The target is Cupin 2 conserved barrel domain-containing protein, from Chlamydomonas.

Target sequence: MDMSSVAEGEATAYRDGRGAIYKFKLGEGVFVNMYFTKAGYRRSGDLHDCNQYDVVLQGRTRLRMLDPHTGSEVVQEYGANDFIVIPARTPHMFEFLEDNYLLEWWDDTFKAWYYKPYRSMIEAGLPLADTEGRDLSLLARPAA

Starting minibinder sequence: MEELFNKIADLLIEIKTNDPSKKERKKLFKELYEVLKELYDKASEESKFVVKLLKYAIYRIIFKKYGDDDSVKEFKEYLKDI

The two are predicted to dock like this:
Amino acid sequence: MDMSSVAEGEATAYRDGRGAIYKFKLGEGVFVNMYFTKAGYRRSGDLHDCNQYDVVLQGRTRLRMLDPHTGSEVVQEYGANDFIVIPARTPHMFEFLEDNYLLEWWDDTFKAWYYKPYRSMIEAGLPLADTEGRDLSLLARPAA
Amino acid sequence: MEELFNKIADLLIEIKTNDPSKKERKKLFKELYEVLKELYDKASEESKFVVKLLKYAIYRIIFKKYGDDDSVKEFKEYLKDI
């Protein structure tokens, strides 16, 4: 399946140095997003007040999530044909190990709040090797 | 449409977290087909391709877990008209 051809015919595309975001409007207020992200880059660095769902269409990603109940970081790798649930109020960050396509949607009105520890890494362009094998929850402790 | 995407997510979560019997799987896969068909029928012509991407991804998720047993073959047959 040719992912790039689909995106050009179906959606508004937002492009930058990391790749592209394709937003597909399926009805009033209903969206599904597809993300293309080059290997070595990150996305997200945020949380929502609803559940997020992702399907990996192609490539591998390392997903970091802070468990909202324990504050512990869970790190998992996902590849093609994996289905991911990111619960409400869960800070998360995707680290892309290969050129990657994700389909993504939410179960309620989309709102996003940046989670600074993750978001700052994305904005600084920190190499993926710098976070490989690390537990980032210790860096994410909130100021009292 | 939002409700239909939420139903798909609920069904996929059930498949991922439980180990349904063949009888239960046939019911779940028929529900998945019915939701996908409704999404497809309601989507604009420009957006129907996104529903097809979702259909193929769901089939591959299910095939990865169960292989090509009778329940998955039946599901594949349902999906032909989307």
């Amino acid at each position: 399946m040719d992912m790039s051809s689909v995106a050009e015919g179906e959606a508004t595309a937002y492009r930058d140095g990391r790749g592209a975001i394709y937003k597909f409007k399926l009805g009033e207020g209903v969206f599904v997003n597809m993300y293309f992200t080059k290997a070595g880059y990150r996305r997200s660095g945020d949380l929502h007040d609803c559940n997020q769902y992702d399907v990996v269409l192609q490539g591998r990603t390392r997903l970091r999530m802070l468990d909202p109940h324990t504050g512990s970081e869970v790190v998992q790798e996902y590849g093609a044909n994996d289905f991911i649930v990111i619960p409400a109020r869960t800070p998360h960050m995707f680290e892309f190990l290969e050129d990657n396509y994700l389909l993504e949607w939410w179960d309620d009105t989309f709102k996003a709040w940046y989670y600074k520890p993750y978001r700052s890494m994305i904005e600084a362009g920190l190499p993926l090797a710098d976070t490989e094998g690390r537990d980032l929850s210790l860096l994410a402790r909130p100021a009292a | 449409m939002e409700e239909l995407f939420n139903k798909i997510a609920d069904l996929l979560i059930e498949i991922k977290t439980n180990d349904p019997s063949k009888k239960e799987r046939k019911k779940l896969f028929k529900e998945l087909y019915e939701v996908l068909k409704e999404l497809y029928d309601k989507a604009s012509e420009e957006s129907k391709f996104v529903v097809k991407l979702l259909k193929y991804a769901i089939y591959r998720i299910i095939f990865k877990k169960y292989g090509d047993d009778d329940s998955v073959k039946e599901f594949k047959e349902y999906l032909k008209d989307i």

All structures and binding changes described here are computational predictions, not experimental observations.

## Mutant 1

The first mutant combines Ala9Gly, Val50Ile and Ile61Val. In the starting binder, Ala9 rests on target Tyr53, Val50 on target Phe24 and Val32, and Ile61 on target Asn81. This form is predicted to perform worse than the parent sequence, which is retained. Ile50 and Val61 reach additional hydrophobic residues, but Gly9 only grazes target Tyr53, and binder Phe49 leaves target Val6 and Glu10. Glycine may both thin the interface and loosen the binder's first helix.

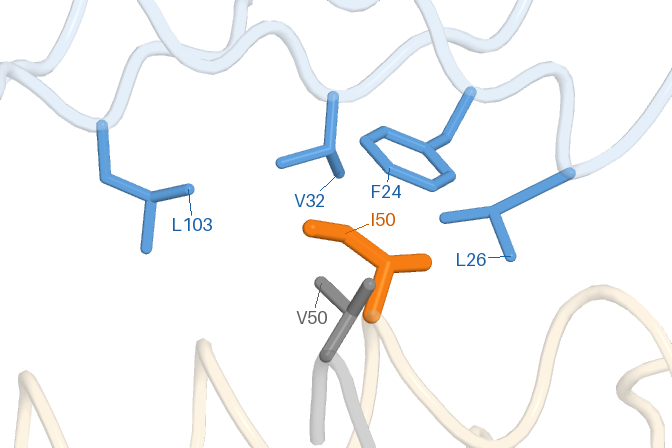
Val50Ile near target Phe24, Leu26 and Val32, with the old side chain gray, the new one orange and target residues blue. Here and below, any dashes link polar atoms that lie close in one sampled model; the discussion ignores those that don't recur across predictions.

## Mutant 2

Asn6Asp, Leu12Ile and Leu53Phe alter residues that, respectively, hydrogen-bond to the target Asp107 backbone, touch target Phe83 and touch target Met1. Under these substitutions, predicted affinity falls sharply. No reliable bound structure emerges, although repulsion between binder Asp6 and target Asp107 is a plausible contributor.

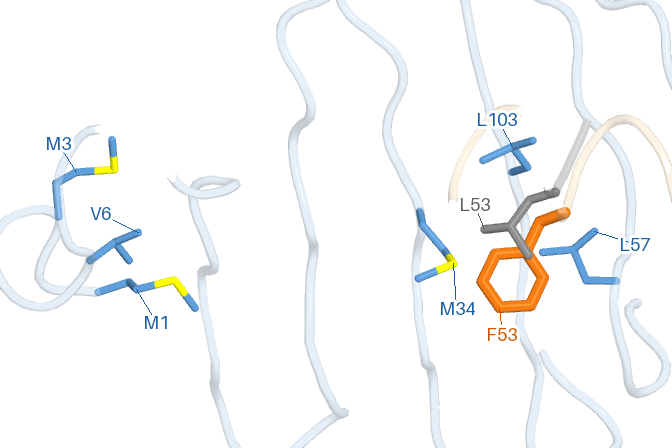
Leu53Phe near target Met1, Met34 and Leu103.

## Mutant 3

Ala9Asp and Leu12Met change first-helix residues lying against target Tyr53 and Phe83. Were the binder to take on both, the expected result would be a large loss of binding. Its placement becomes uncertain, perhaps because burying a carboxylate against an aromatic surface is costly.

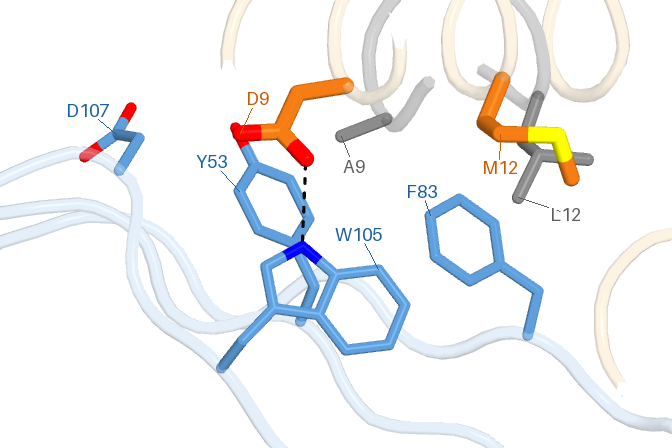
Ala9Asp and Leu12Met near target Tyr53, Phe83 and Trp105.

## Mutant 4

Asn6Pro, Leu12Asn and Lys16Arg come together. Binder Asn6 and Lys16 hydrogen-bond to the target backbone at Asp107 and Phe83, and Leu12 leans on that phenylalanine. This binder is predicted to bind far less avidly than the parent sequence. It cannot be placed with confidence; proline may distort the helix, while Asn12 puts a polar group at a hydrophobic contact.

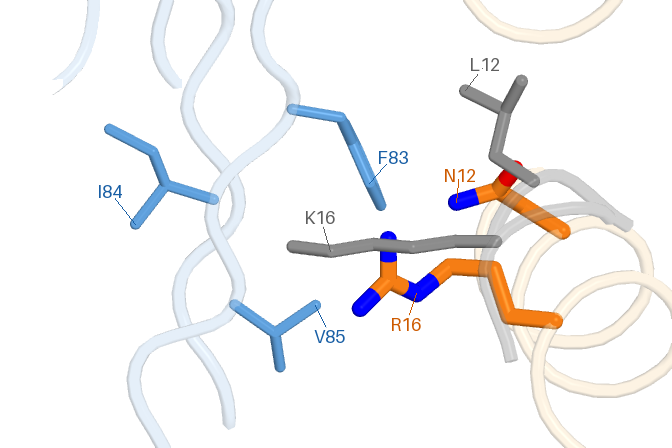
Lys16Arg and Leu12Asn near target Phe83, Ile84 and Val85.

## Mutant 5

Ile13Leu changes a contact with target Phe83 and Val85, and Phe49Arg one with target Val6 and Glu10. Computed affinity afterwards stands below that of the parent sequence. Both new side chains merely brush the target, and Arg49 forms no salt bridge with target Glu10, so lost packing is the likely cause.

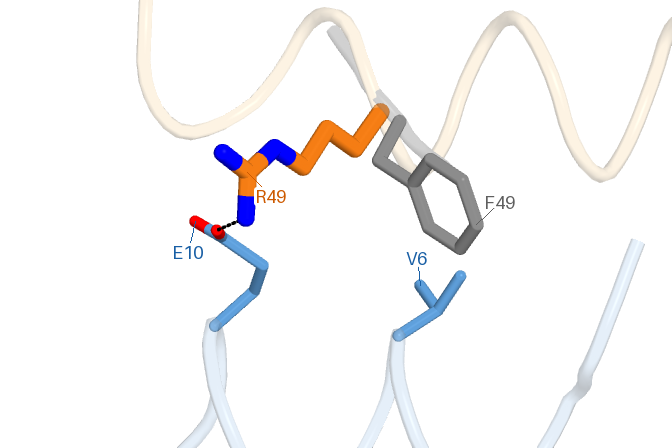
Phe49Arg near target Val6 and Glu10.

## Mutant 6

Lys16Tyr replaces the hydrogen-bond donor to the target Phe83 backbone, and Ile61Ala shortens a side chain touching target Asn81. Against the target, this form is predicted to perform far worse than the parent sequence, still the starting design. Without a dependable bound structure, contacts cannot explain the loss.

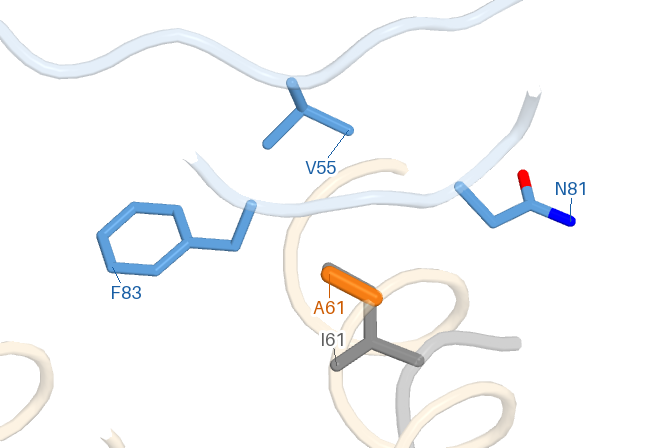
Ile61Ala near target Val55, Asn81 and Phe83.

## Mutant 7

Lys16Tyr recurs alongside Phe5Met and Glu46Lys. Binder Lys16 bonds to the target Phe83 backbone, Phe5 covers target Leu26, Val32 and Trp105, and Glu46 grazes target Glu10. Under these substitutions, predicted affinity goes up, and the mutant becomes the parent sequence.

Lys46 forms a salt bridge with target Glu10, Tyr16 lies against target Phe83, and Met5 retains target Leu26 and Trp105. Turning like charges into an attractive pair probably helps, although no substitution is isolated. Tyr16 is tolerated here, which casts suspicion on Ile61Ala in the previous mutant.

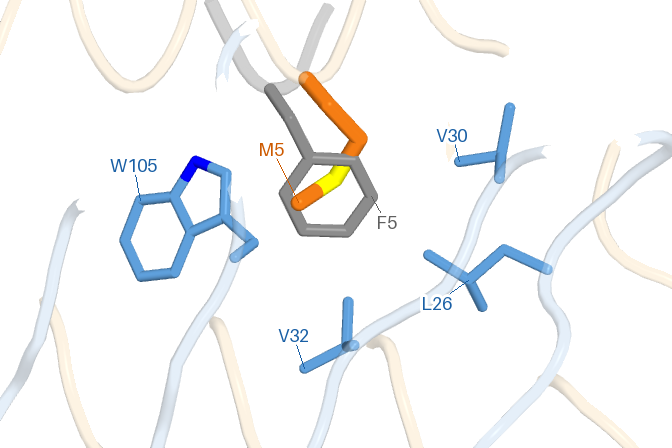
Phe5Met near target Leu26, Val32 and Trp105.

## Mutant 8

Val50Ile and Leu53Ile lie in the binder's third helix, where Val50 touches target Phe24, Leu26 and Val32, and Leu53 touches target Met1 and Leu103. Taking on both yields a predicted improvement in binding, and both are carried forward. Ile50 trades target Leu26 for Leu103, while Ile53 trades target Met1 for Met34. The isoleucines may fit the target's hydrophobic strands more closely. Val50Ile also appears in mutant 1, suggesting that the loss there arises from the accompanying substitutions.

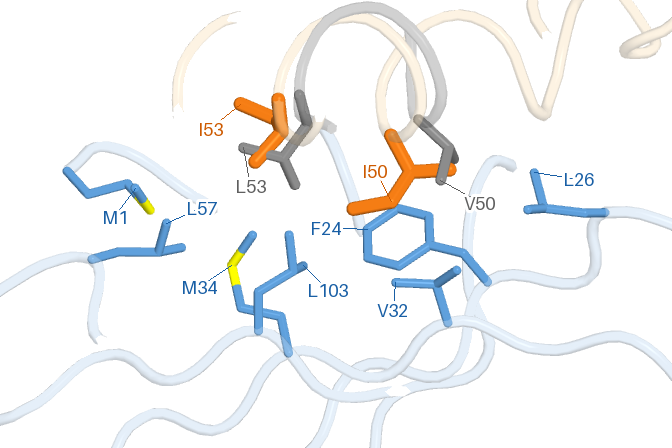
Val50Ile and Leu53Ile near target Phe24, Val32, Met34 and Leu103.

## Mutant 9

Phe49Leu replaces a ring now touching target Val6, Glu10 and Phe24, and Arg60Glu reverses a charge beside target Asn81. This binder is expected to bind much less avidly than the parent sequence. Leu49 makes no lasting contact, whereas Glu60 still meets target Asn81. Losing the ring's packing probably matters, though the charge reversal may contribute.

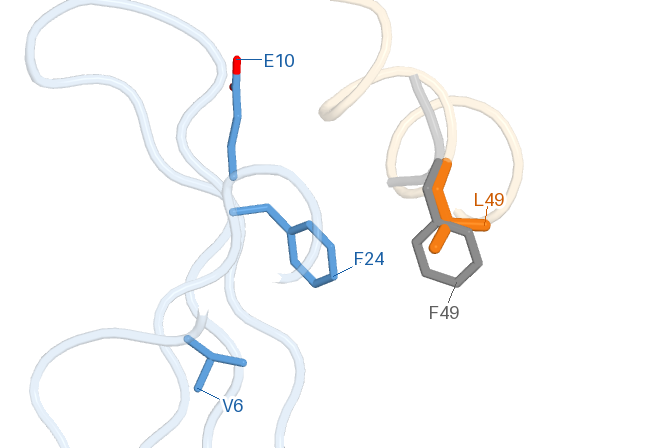
Phe49Leu near target Val6, Glu10 and Phe24.

## Mutant 10

Phe49Trp enlarges the same ring, and Val51Ala trims a residue that grazes target Leu26. Predicted affinity after the pair stands far below that of the parent sequence. Trp49 touches target Met3 and Val6 but leaves Glu10 and Phe24, while Ala51 stays peripheral. Binder Met1 and Met5 also lose target Leu26, suggesting that the bulkier ring shifts the binder.

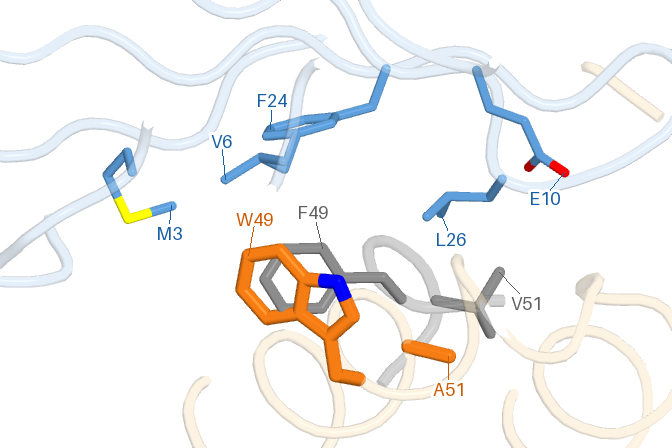
Phe49Trp and Val51Ala near target Met3, Val6, Phe24 and Leu26.

## Mutant 11

Leu12Ile alters a contact with target Phe83, and Phe49Met one with target Val6, Glu10 and Phe24. This form is modelled as performing worse than the parent sequence. Ile12 keeps target Phe83, but binder Tyr16 loses it, and Met49 misses target Phe24. A flexible chain seems to replace the phenyl ring only in part.

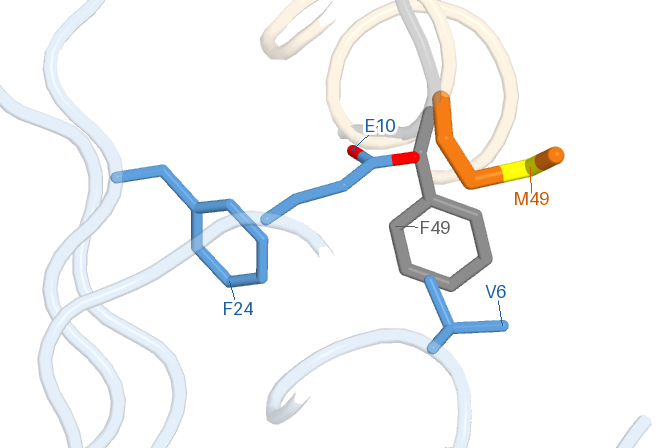
Phe49Met near target Val6, Glu10 and Phe24.

## Mutant 12

Ala9Arg is paired with Lys64Arg. Binder Ala9 sits against target Tyr53 and Trp105, while Lys64 hydrogen-bonds to the target Ala80 backbone, touches target Asn81 and forms a salt bridge with target Asp82. Under these substitutions, computed affinity drops steeply. No trustworthy complex results. Since Arg64 preserves the charge, crowding at position 9 is the likelier cause.

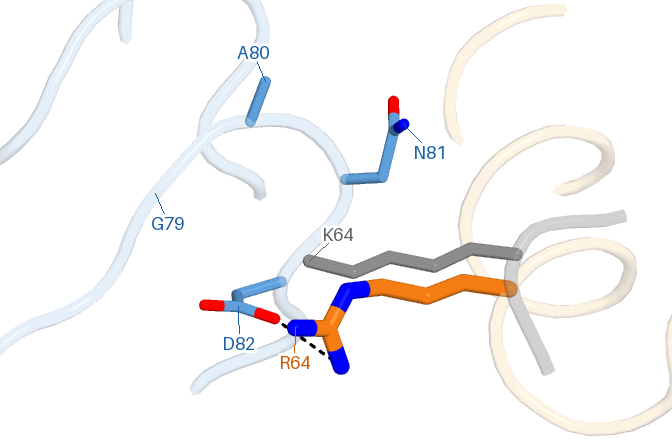
Lys64Arg near target Ala80, Asn81 and Asp82.

## Mutant 13

Met1Val changes the binder's first residue, which touches target Leu26 and Val30, and Lys64Phe changes the partner of target Ala80, Asn81 and Asp82. Were the binder to adopt both, the predicted result would be a large loss of binding. Val1 keeps both contacts, but Phe64 retains only target Asn81. The missing salt bridge and hydrogen bond, which a phenyl ring cannot supply, probably account for much of the loss.

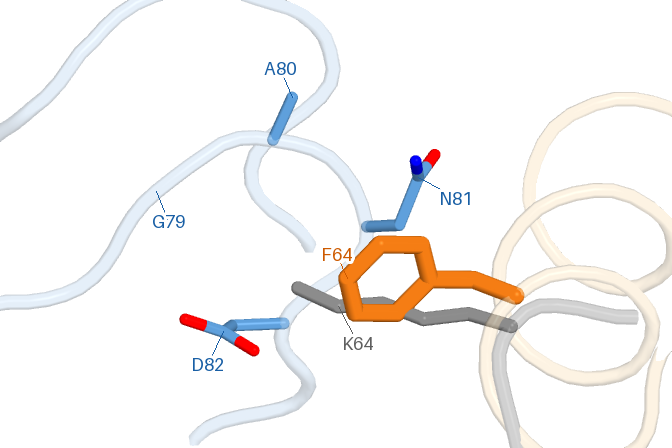
Lys64Phe near target Ala80, Asn81 and Asp82.

## Mutant 14

Glu2Lys reverses a negative charge near target Asp108, and Ile13Val shortens a side chain on target Phe83 and Val85. This binder is predicted to bind more avidly than the parent sequence, and replaces it. Lys2 forms a salt bridge with target Asp108, while Val13 keeps only target Phe83. Exchanging repulsion for attraction is the likely benefit, although the substitutions are not tested separately.

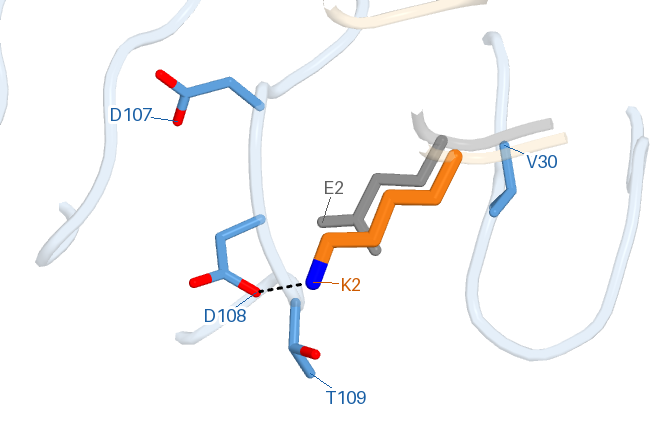
Glu2Lys near target Asp107, Asp108 and Thr109.

## Mutant 15

Tyr16Pro, Ile50Met and Ile61Val are combined. Binder Tyr16 touches target Phe83; Ile50 touches target Phe24, Leu26 and Val32; and Ile61 touches target Val55, Asn81 and Phe83. Modelled affinity afterwards stands far below that of the parent sequence. Met50 and Val61 keep these partners, but Pro16 loses stable contact. Proline may be the main liability, removing aromatic packing and disturbing the helix.

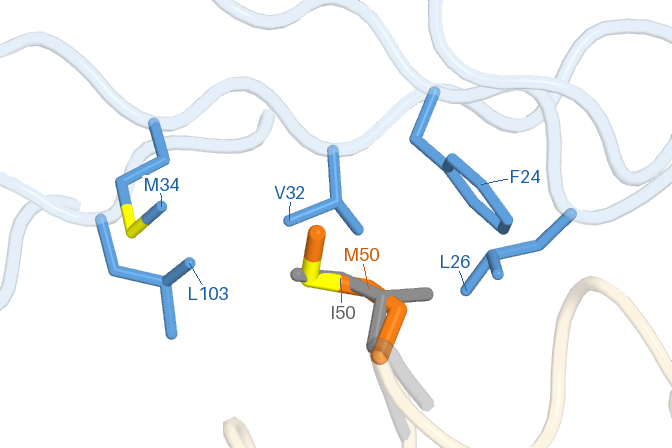
Ile50Met near target Phe24, Leu26 and Val32.

## Mutant 16

Leu12Val shortens a residue spanning target Phe83 and Trp105, and Ile50Thr introduces a hydroxyl against target Phe24, Leu26 and Val32. This form is predicted to perform far worse than the parent sequence, which is retained. Val12 loses target Trp105, Thr50 loses target Val32, and binder Phe49 leaves target Phe24. Smaller or more polar side chains apparently cover this hydrophobic surface poorly.

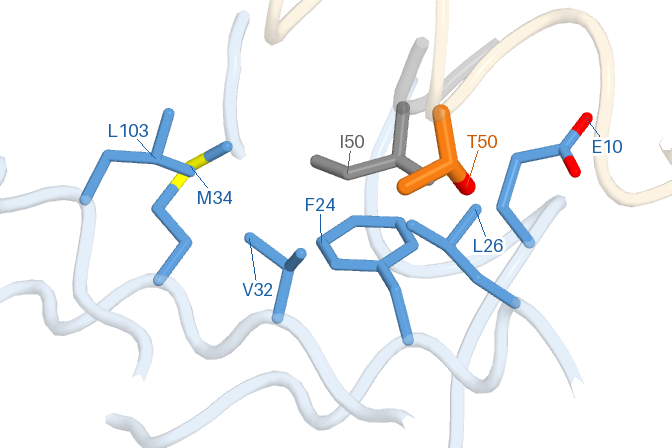
Ile50Thr near target Phe24, Leu26 and Val32.

## Final design and target preferences

The best design is mutant 14, which carries Glu2Lys, Phe5Met, Ile13Val, Lys16Tyr, Glu46Lys, Val50Ile and Leu53Ile. It is predicted to bind far better than the starting design, with a confidently modelled interface.

Final sequence: MKELMNKIADLLVEIYTNDPSKKERKKLFKELYEVLKELYDKASEKSKFIVKILKYAIYRIIFKKYGDDDSVKEFKEYLKDI

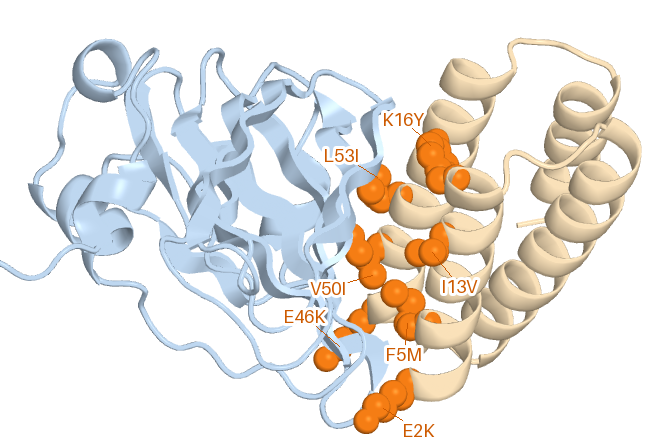
The final complex, with the target pale blue, the binder pale orange and side chains that differ from the start as orange spheres.

The predictions favor close hydrophobic coverage of the target's strands by two binder helices. In the first, Met5, Leu12, Val13 and Tyr16 together cover target Leu26, Val32, Phe83 and Trp105, with a small alanine at position 9 facing target Tyr53. In the third, Ile50, Ile53, Leu54 and Ile61 cover a surface including target Phe24, Met34, Val55 and Leu103. Phenylalanine appears best at binder position 49, spanning target Val6, Glu10 and Phe24.

Around this core, the predictions favor binder lysines near target acids: position 2 by Asp108, position 64 by Asp82 and, less certainly, position 46 by Glu10, a salt bridge that is not among the final design's contacts. Binder Asn6 and Ser47 supply hydrogen bonds to the target backbone.

The predictions disfavor proline or glycine in the first helix, charge at position 9, polar or shortened side chains at positions 12, 50 and 61, and replacement of binder Phe49 or Lys64. Because every mutant combines substitutions, each of these preferences remains an inference.